Mutating a minibinder against Pal

The target is the peptidoglycan-associated lipoprotein Pal from Verrucomicrobiota, or possibly one domain of it.

Target sequence: MGEYALSDVDGLPADGDRSVVDPVYFAYDSSQVNPEEAGKVEKVAELLNKNKWQGVIVEGHTDERGSREYNLALGERRALAVRDYLISLGVDPSKIQTKSYGEEMPDNMGHDESAWRANRRAVFAMY

Starting binder sequence: NKRAKEIDKLSDEELYELAKEIYEALKKGEKPSKFSERQRERMLRLTERFIEKYKKNKKIIKKGGKRAKLAKRKLKYYIRIYKKNLKFYFKAQ

Structure prediction before any mutation:
Amino acid sequence: MGEYALSDVDGLPADGDRSVVDPVYFAYDSSQVNPEEAGKVEKVAELLNKNKWQGVIVEGHTDERGSREYNLALGERRALAVRDYLISLGVDPSKIQTKSYGEEMPDNMGHDESAWRANRRAVFAMY
Amino acid sequence: NKRAKEIDKLSDEELYELAKEIYEALKKGEKPSKFSERQRERMLRLTERFIEKYKKNKKIIKKGGKRAKLAKRKLKYYIRIYKKNLKFYFKAQ
């Protein structure tokens, strides 16, 4: 793992466009990138390798079940799993930032399976 | 409060003004009756982030240029997510 290649201060993006590739969704309590989701990671890799984008922030998220601390770590594991996959696809590691929000930035704050599925995700912010 | 039922019809500026009101209420410890304290804190942080991103991207959009296009797309995403969660917030009243 290199140093922080990017900063959220001046000139370096701390945010990006999340509409380019849909999130990778995860099963409960898992950080494995399922084969059904692999195409999304492959698309991000393709876009980065064409040099049309400066980089990507992979943002890990969880549903609210469990402690905040556990979920922060799980979000991080999800983001790192996606990063590792991007690297295996030939993406320059310096183009990849990871971030975990744990449960704190939900797509849907409801308390049902539909909401939980929507929250168990890694989001691509392309810049 | 009638706006709570018509969230999708709010203009961007109306949504932003409502978010500031909600932020202040949540920060004081107020919450919908059906919210847990954990849900209040989650909504507080979500609202704070929305306000921050709205201001930042509106500034870029006002300046125009290539950065404005990206900023409009980012803002559209933030608005969509916030409106979805705001609907849940008002249903919990």

All structures and binding outcomes here are computed predictions, not measurements.

Is the mutant with valine in place of the binder's Arg42 a stronger or weaker binder than the starting design? Result: Predicted to be far weaker. Arg42, in helix 3, hydrogen-bonds to the backbone of the target's Glu103 and rests against Pro106. The mutant has no reliable placement on Pal, perhaps because valine is short and poorly suited to helices. The starting design remains the current lead, on which each mutant is built.

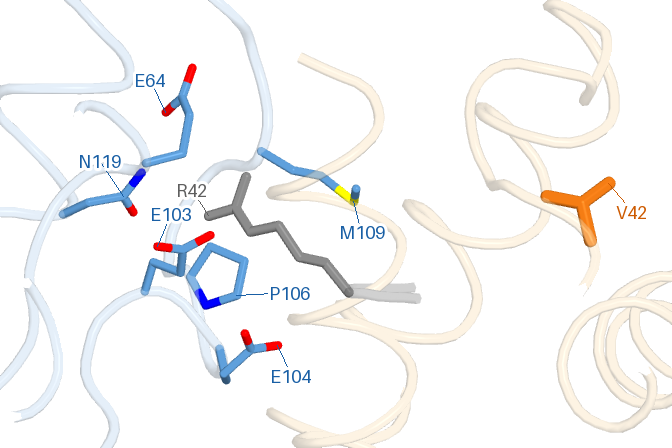
Valine (orange) in place of Arg42 (gray), overlaid on the earlier pose, with target residues including Glu103 and Pro106 in blue. Throughout, dashed lines are the polar contacts of just the one model drawn; only those that persist from model to model count as bonds in the text.

With tyrosine in place of Arg38, does the binder hold Pal more tightly than the current lead? Result: No; predicted binding is weaker. Arg38, in helix 3, forms a salt bridge with the target's Glu103 and hydrogen bonds to its Glu64 and Gly66 backbone. The mutant's pose is uncertain, but losing a positive charge beside this acidic loop is a plausible cause.

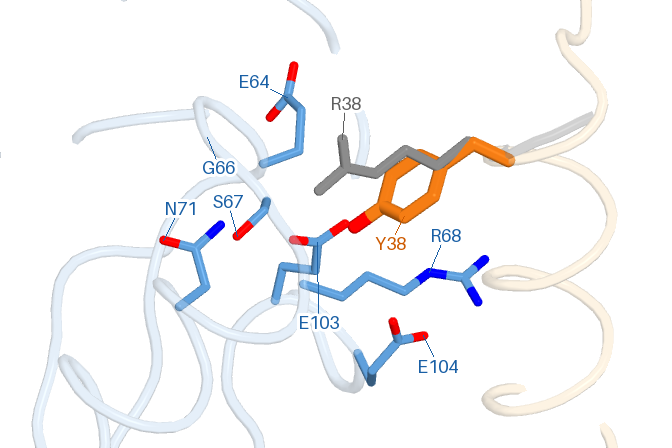
Tyrosine in place of Arg38, overlaid on the earlier pose, near target Glu64, Gly66 and Glu103.

Is tyrosine in place of Phe88 predicted to strengthen or weaken binding? Result: Predicted to strengthen it. Either ring, projecting from helix 4, lies against the target's Met109 and Gly110, and elsewhere the binder's Lys74 gains contact with target Asp15. The added hydroxyl has no evident partner, so the contacts do not fully explain the gain. Tyr88 is carried forward.

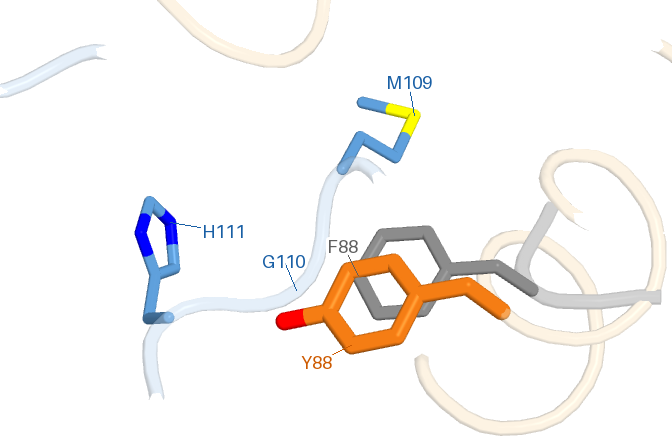
Tyrosine in place of Phe88, beside target Met109, Gly110 and His111.

With serine in place of Ala92, how does the binder compare with the current lead? Result: It is expected to bind comparably. Neither side chain, at the end of helix 4, keeps any contact with Pal. Alanine stays.

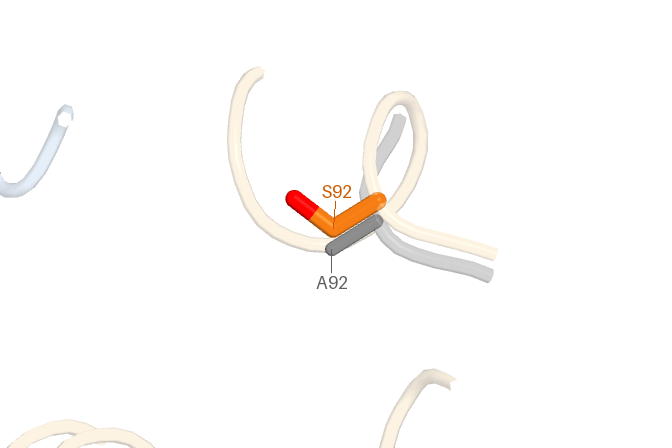
Serine in place of Ala92, with no target residue close enough to draw.

What is the likely effect of asparagine in place of Arg38? Result: A predicted loss in binding. The salt bridge to target Glu103 and the backbone hydrogen bonds disappear, and asparagine finds no lasting partner. Like tyrosine, it is uncharged, which suggests that this site needs a positive group with reach.

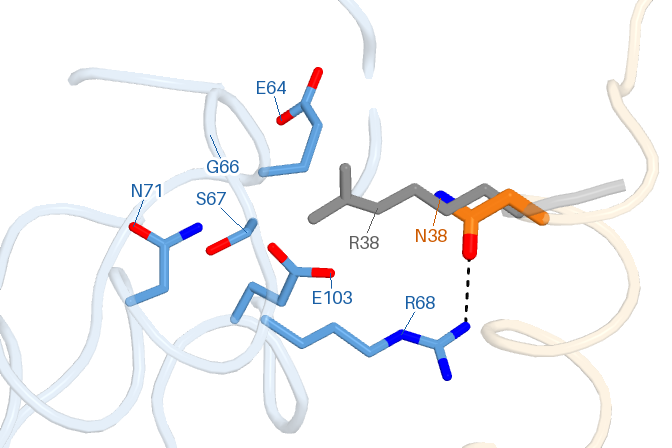
Asparagine in place of Arg38, near target Glu64, Gly66 and Glu103.

Would histidine in place of Arg73 compromise the binder's hold? Result: Unlikely; the predicted hold stays about the same. This helix 4 position loses its salt bridge with the target's Asp17 but still touches that residue, so the charge pairing seems to add little. The mutation is not kept.

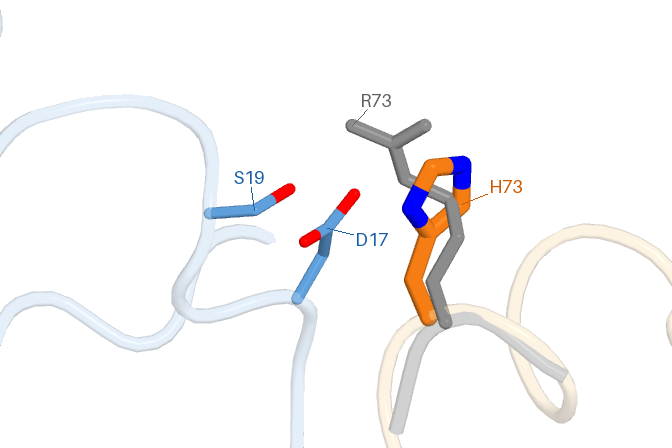
Histidine in place of Arg73, near target Asp17 and Ser19.

Is the mutant with lysine in place of Arg38, leucine in place of Arg42 and lysine in place of Arg73 a stronger or weaker binder? Result: Stronger, by prediction. Lys38 keeps the salt bridge to target Glu103 but loses the backbone hydrogen bonds. Leu42 gives up arginine's polar bonds to that glutamate and nestles against the target's Glu104, Pro106 and Met109. Lys73 touches target Asp17 without a salt bridge, and the binder's Gln39 gains contact with target Met109. Leucine may fill a partly nonpolar patch that the shorter valine cannot, though no single mutation can be credited. All three join the current lead.

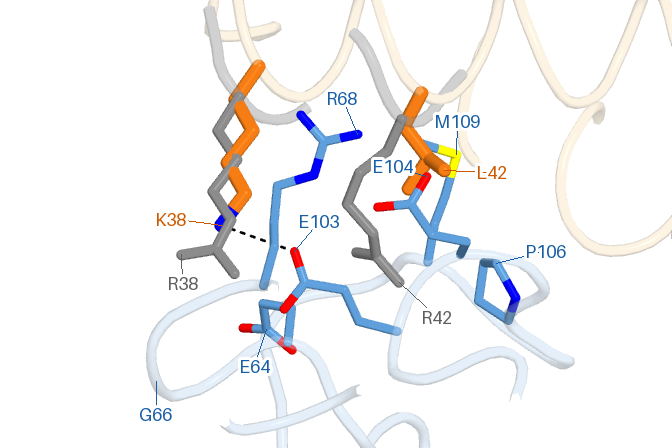
Leucine in place of Arg42 and lysine in place of Arg38, near target Glu103, Glu104, Pro106 and Met109.

With glycine in place of Lys53, glutamine in place of Lys73 and glutamate in place of Tyr77, does the mutant bind more tightly? Result: No; modelled binding is weaker. Position 53, in helix 3, goes from grazing target Asp15 to grazing Leu12. In helix 4, Gln73 leaves target Asp17 for a hydrogen bond to the Gly16 backbone, while Glu77 keeps contact with target Arg18 and adds Pro13. The binder shifts: its Lys38 gains backbone hydrogen bonds, but its Gln39 loses contact with target Met109 and a hydrogen bond to His111, and its Leu42 leaves target Pro106. Glycine's flexibility or the missing ring could be responsible, but their effects cannot be separated.

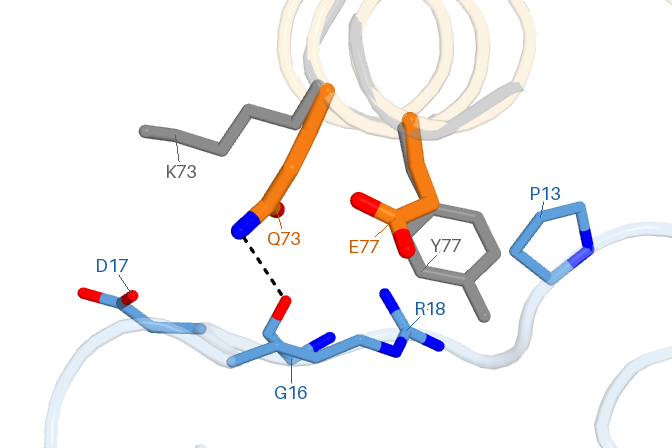
Glutamate in place of Tyr77 and glutamine in place of Lys73, with the old binder overlaid on the new pose, near target Pro13, Gly16, Asp17 and Arg18.

Is tyrosine in place of Phe90 predicted to strengthen or weaken binding? Result: Predicted to weaken it greatly. Phe90, in helix 4, has no persistent contact with Pal, yet the mutant cannot be placed reliably. The contacts do not explain this; the hydroxyl might disturb the binder's own fold.

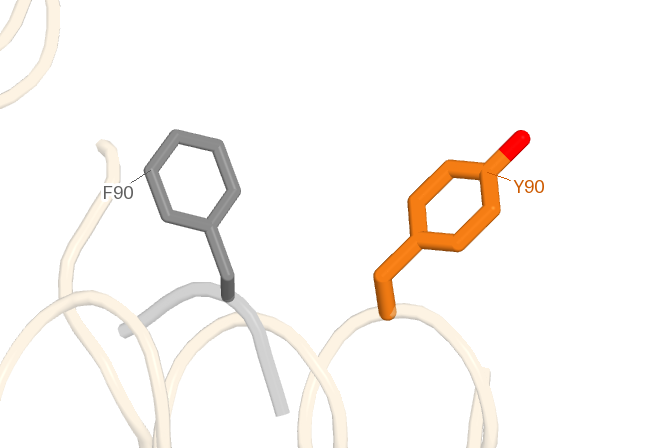
Tyrosine in place of Phe90, overlaid on the earlier pose, with no target residue nearby.

With glutamate in place of Tyr82, how does the binder compare with the current lead? Result: It is predicted to bind far worse. Tyr82 also lacks a steady partner on Pal, and no dependable complex emerges. One guess is that its ring supports helix 4 within the binder, as a charged side chain could not.

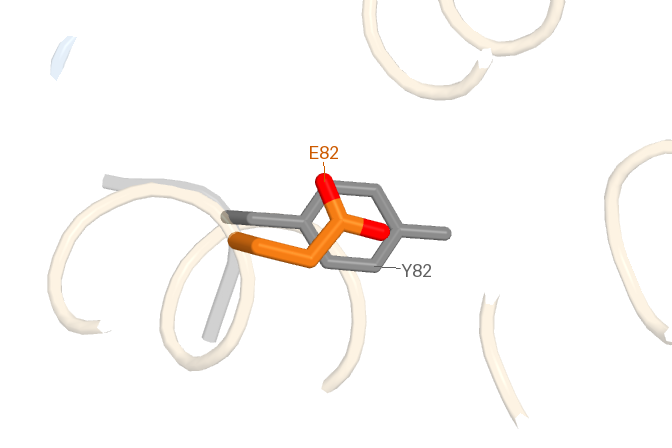
Glutamate in place of Tyr82, overlaid on the earlier pose, with no target residue in view.

What is the likely effect of histidine in place of Lys84? Result: A large predicted loss in binding. Lys84 reaches from helix 4 to form a salt bridge with the target's Asp107. The mutant's placement is uncertain, but histidine, shorter and mostly neutral, probably cannot sustain that pairing.

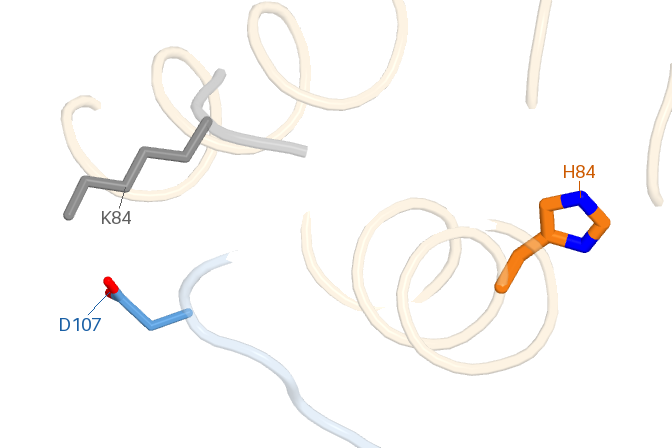
Histidine in place of Lys84, overlaid on the earlier pose, beside target Asp107.

Would lysine in place of Leu46 compromise the binder's hold? Result: Yes, severely, according to the prediction. Leu46, in helix 3, sits against the target's Met105 and Pro106. The mutant finds no convincing pose, plausibly because burying a charge against these nonpolar residues is costly.

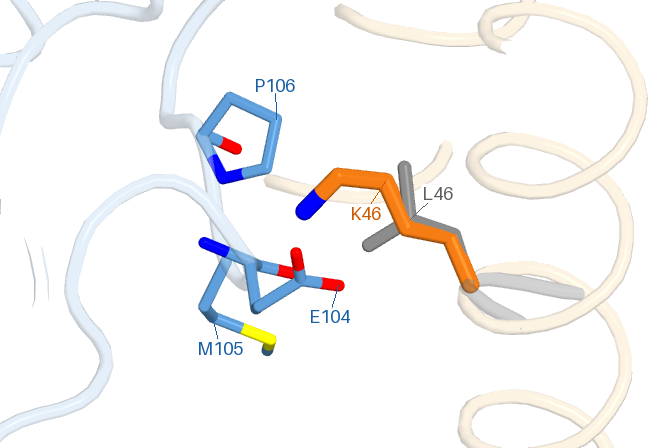
Lysine in place of Leu46, overlaid on the earlier pose, near target Glu104, Met105 and Pro106.

Is the mutant with serine in place of Arg45, tyrosine in place of Arg49 and arginine in place of Ile81 a stronger or weaker binder? Result: Computed to be far weaker. In the current lead, helix 3 pairs Arg45 with target Glu104 and lays Arg49 against target Met105, while Ile81 in helix 4 touches target Asp107. With these sites changed together and no trustworthy pose, the loss cannot be assigned to any one.

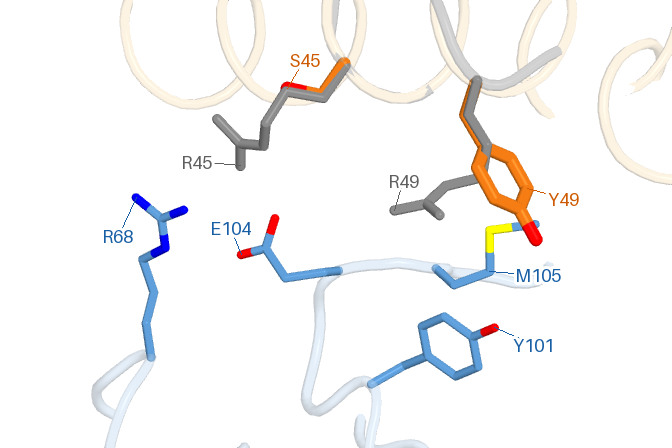
Serine in place of Arg45 and tyrosine in place of Arg49, overlaid on the earlier pose, near target Arg68, Glu104 and Met105.

With lysine in place of Ile81, does the mutant bind more tightly? Result: No; predicted binding is much weaker. Isoleucine rests on the target's Asp107, but lysine, instead of pairing with that acid, ends up near target Arg121, which may repel it. The binder shifts, its Arg80 loses a salt bridge to target Asp107, and its Gln39 and Leu42 lose some packing.

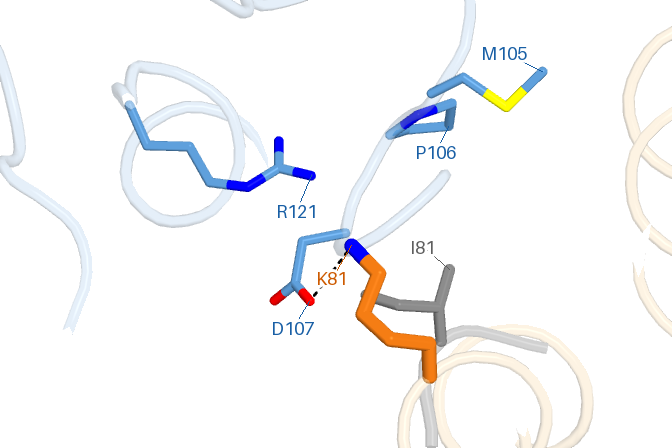
Lysine in place of Ile81, near target Asp107 and Arg121.

Is alanine in place of Lys74 predicted to strengthen or weaken binding? Result: Predicted to strengthen it greatly. Lys74, in helix 4, touches the target's Asp15 and Gly16, whereas alanine touches only Asp15. Elsewhere, binder Lys38 gains a hydrogen bond to the target's Glu64 backbone and binder Arg45 settles against target Glu104, although binder Gln39 leaves target Met109 and binder Lys53 nears the like charge of target Lys99. A small, helix-favoring residue may let the whole binder seat better. Ala74 is carried forward.

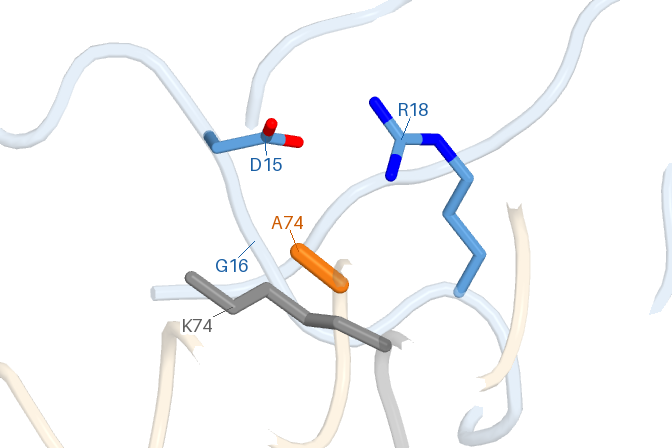
Alanine in place of Lys74, beside target Asp15, Gly16 and Arg18.

With aspartate in place of Lys73, how does the binder compare with the current lead? Result: Modelled binding is comparable. Aspartate still touches the target's Asp17 despite their like charges. Binder Leu42 gains contact with target Glu103, and binder Arg49 loses a hydrogen bond to the target's Glu104 backbone. Charge again seems unimportant at position 73, and lysine stays.

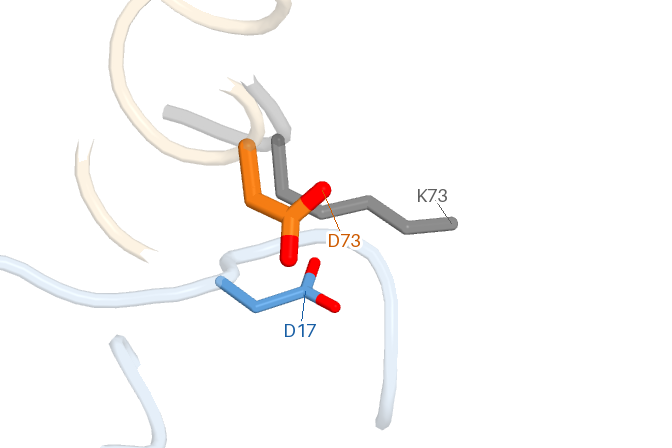
Aspartate in place of Lys73, beside target Asp17.

What is the likely effect of lysine in place of Leu46, now with Ala74 present? Result: Again a large predicted loss in binding. Lysine only brushes the target's Glu104, Met105 and Pro106. The binder's Tyr77 also loses a hydrogen bond to target Arg121, and its Tyr78 parts from target Met105. The patch appears to need a nonpolar partner in either background.

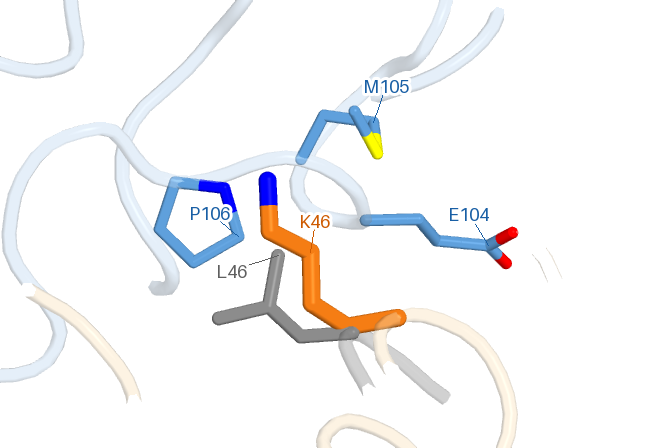
Lysine in place of Leu46, near target Glu104, Met105 and Pro106.

The best design overall carries Lys38, Leu42, Lys73, Ala74 and Tyr88. It is predicted to bind far better than the starting design, with a confidently modelled interface.

Final sequence: NKRAKEIDKLSDEELYELAKEIYEALKKGEKPSKFSEKQRELMLRLTERFIEKYKKNKKIIKKGGKRAKLAKKALKYYIRIYKKNLKYYFKAQ

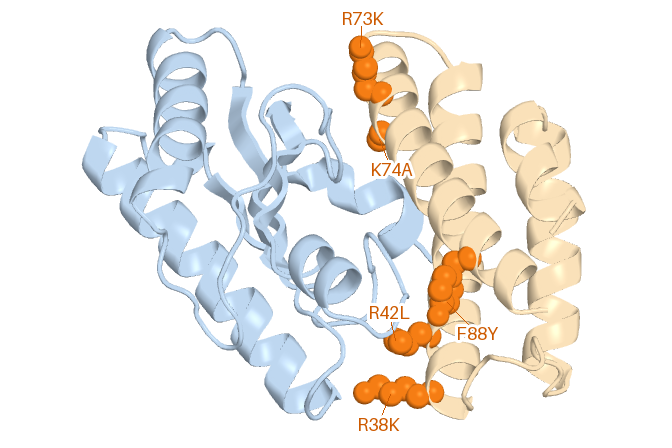
The final complex, with Pal in pale blue, the binder in pale orange and the side chains that differ from the start as orange spheres.

The predictions favor a binder whose helices 3 and 4 engage Pal's loop from Glu103 to Gly110. Nonpolar binder residues Phe35, Leu42, Met43 and Leu46 cover the target's Met105, Pro106 and Met109, with binder Asn85 bonding to the loop's backbone and tyrosine preferred over phenylalanine at 88. Long, positive side chains are favored at binder positions 38, near target Glu64 and Glu103, and 84, opposite target Asp107. Binder Arg45 and Arg49 meet target Glu104, though neither is tested alone. Facing the target's loop from Asp15 to Arg18, the favored binder has a small residue at 74 alongside Tyr77 and Tyr78, while 73 tolerates either charge.

The predictions argue against lysine at binder positions 46 or 81, valine at 42, and giving up the positive charge at 38 or 84. They also favor keeping the binder's Tyr82 and Phe90, even though neither steadily touches Pal.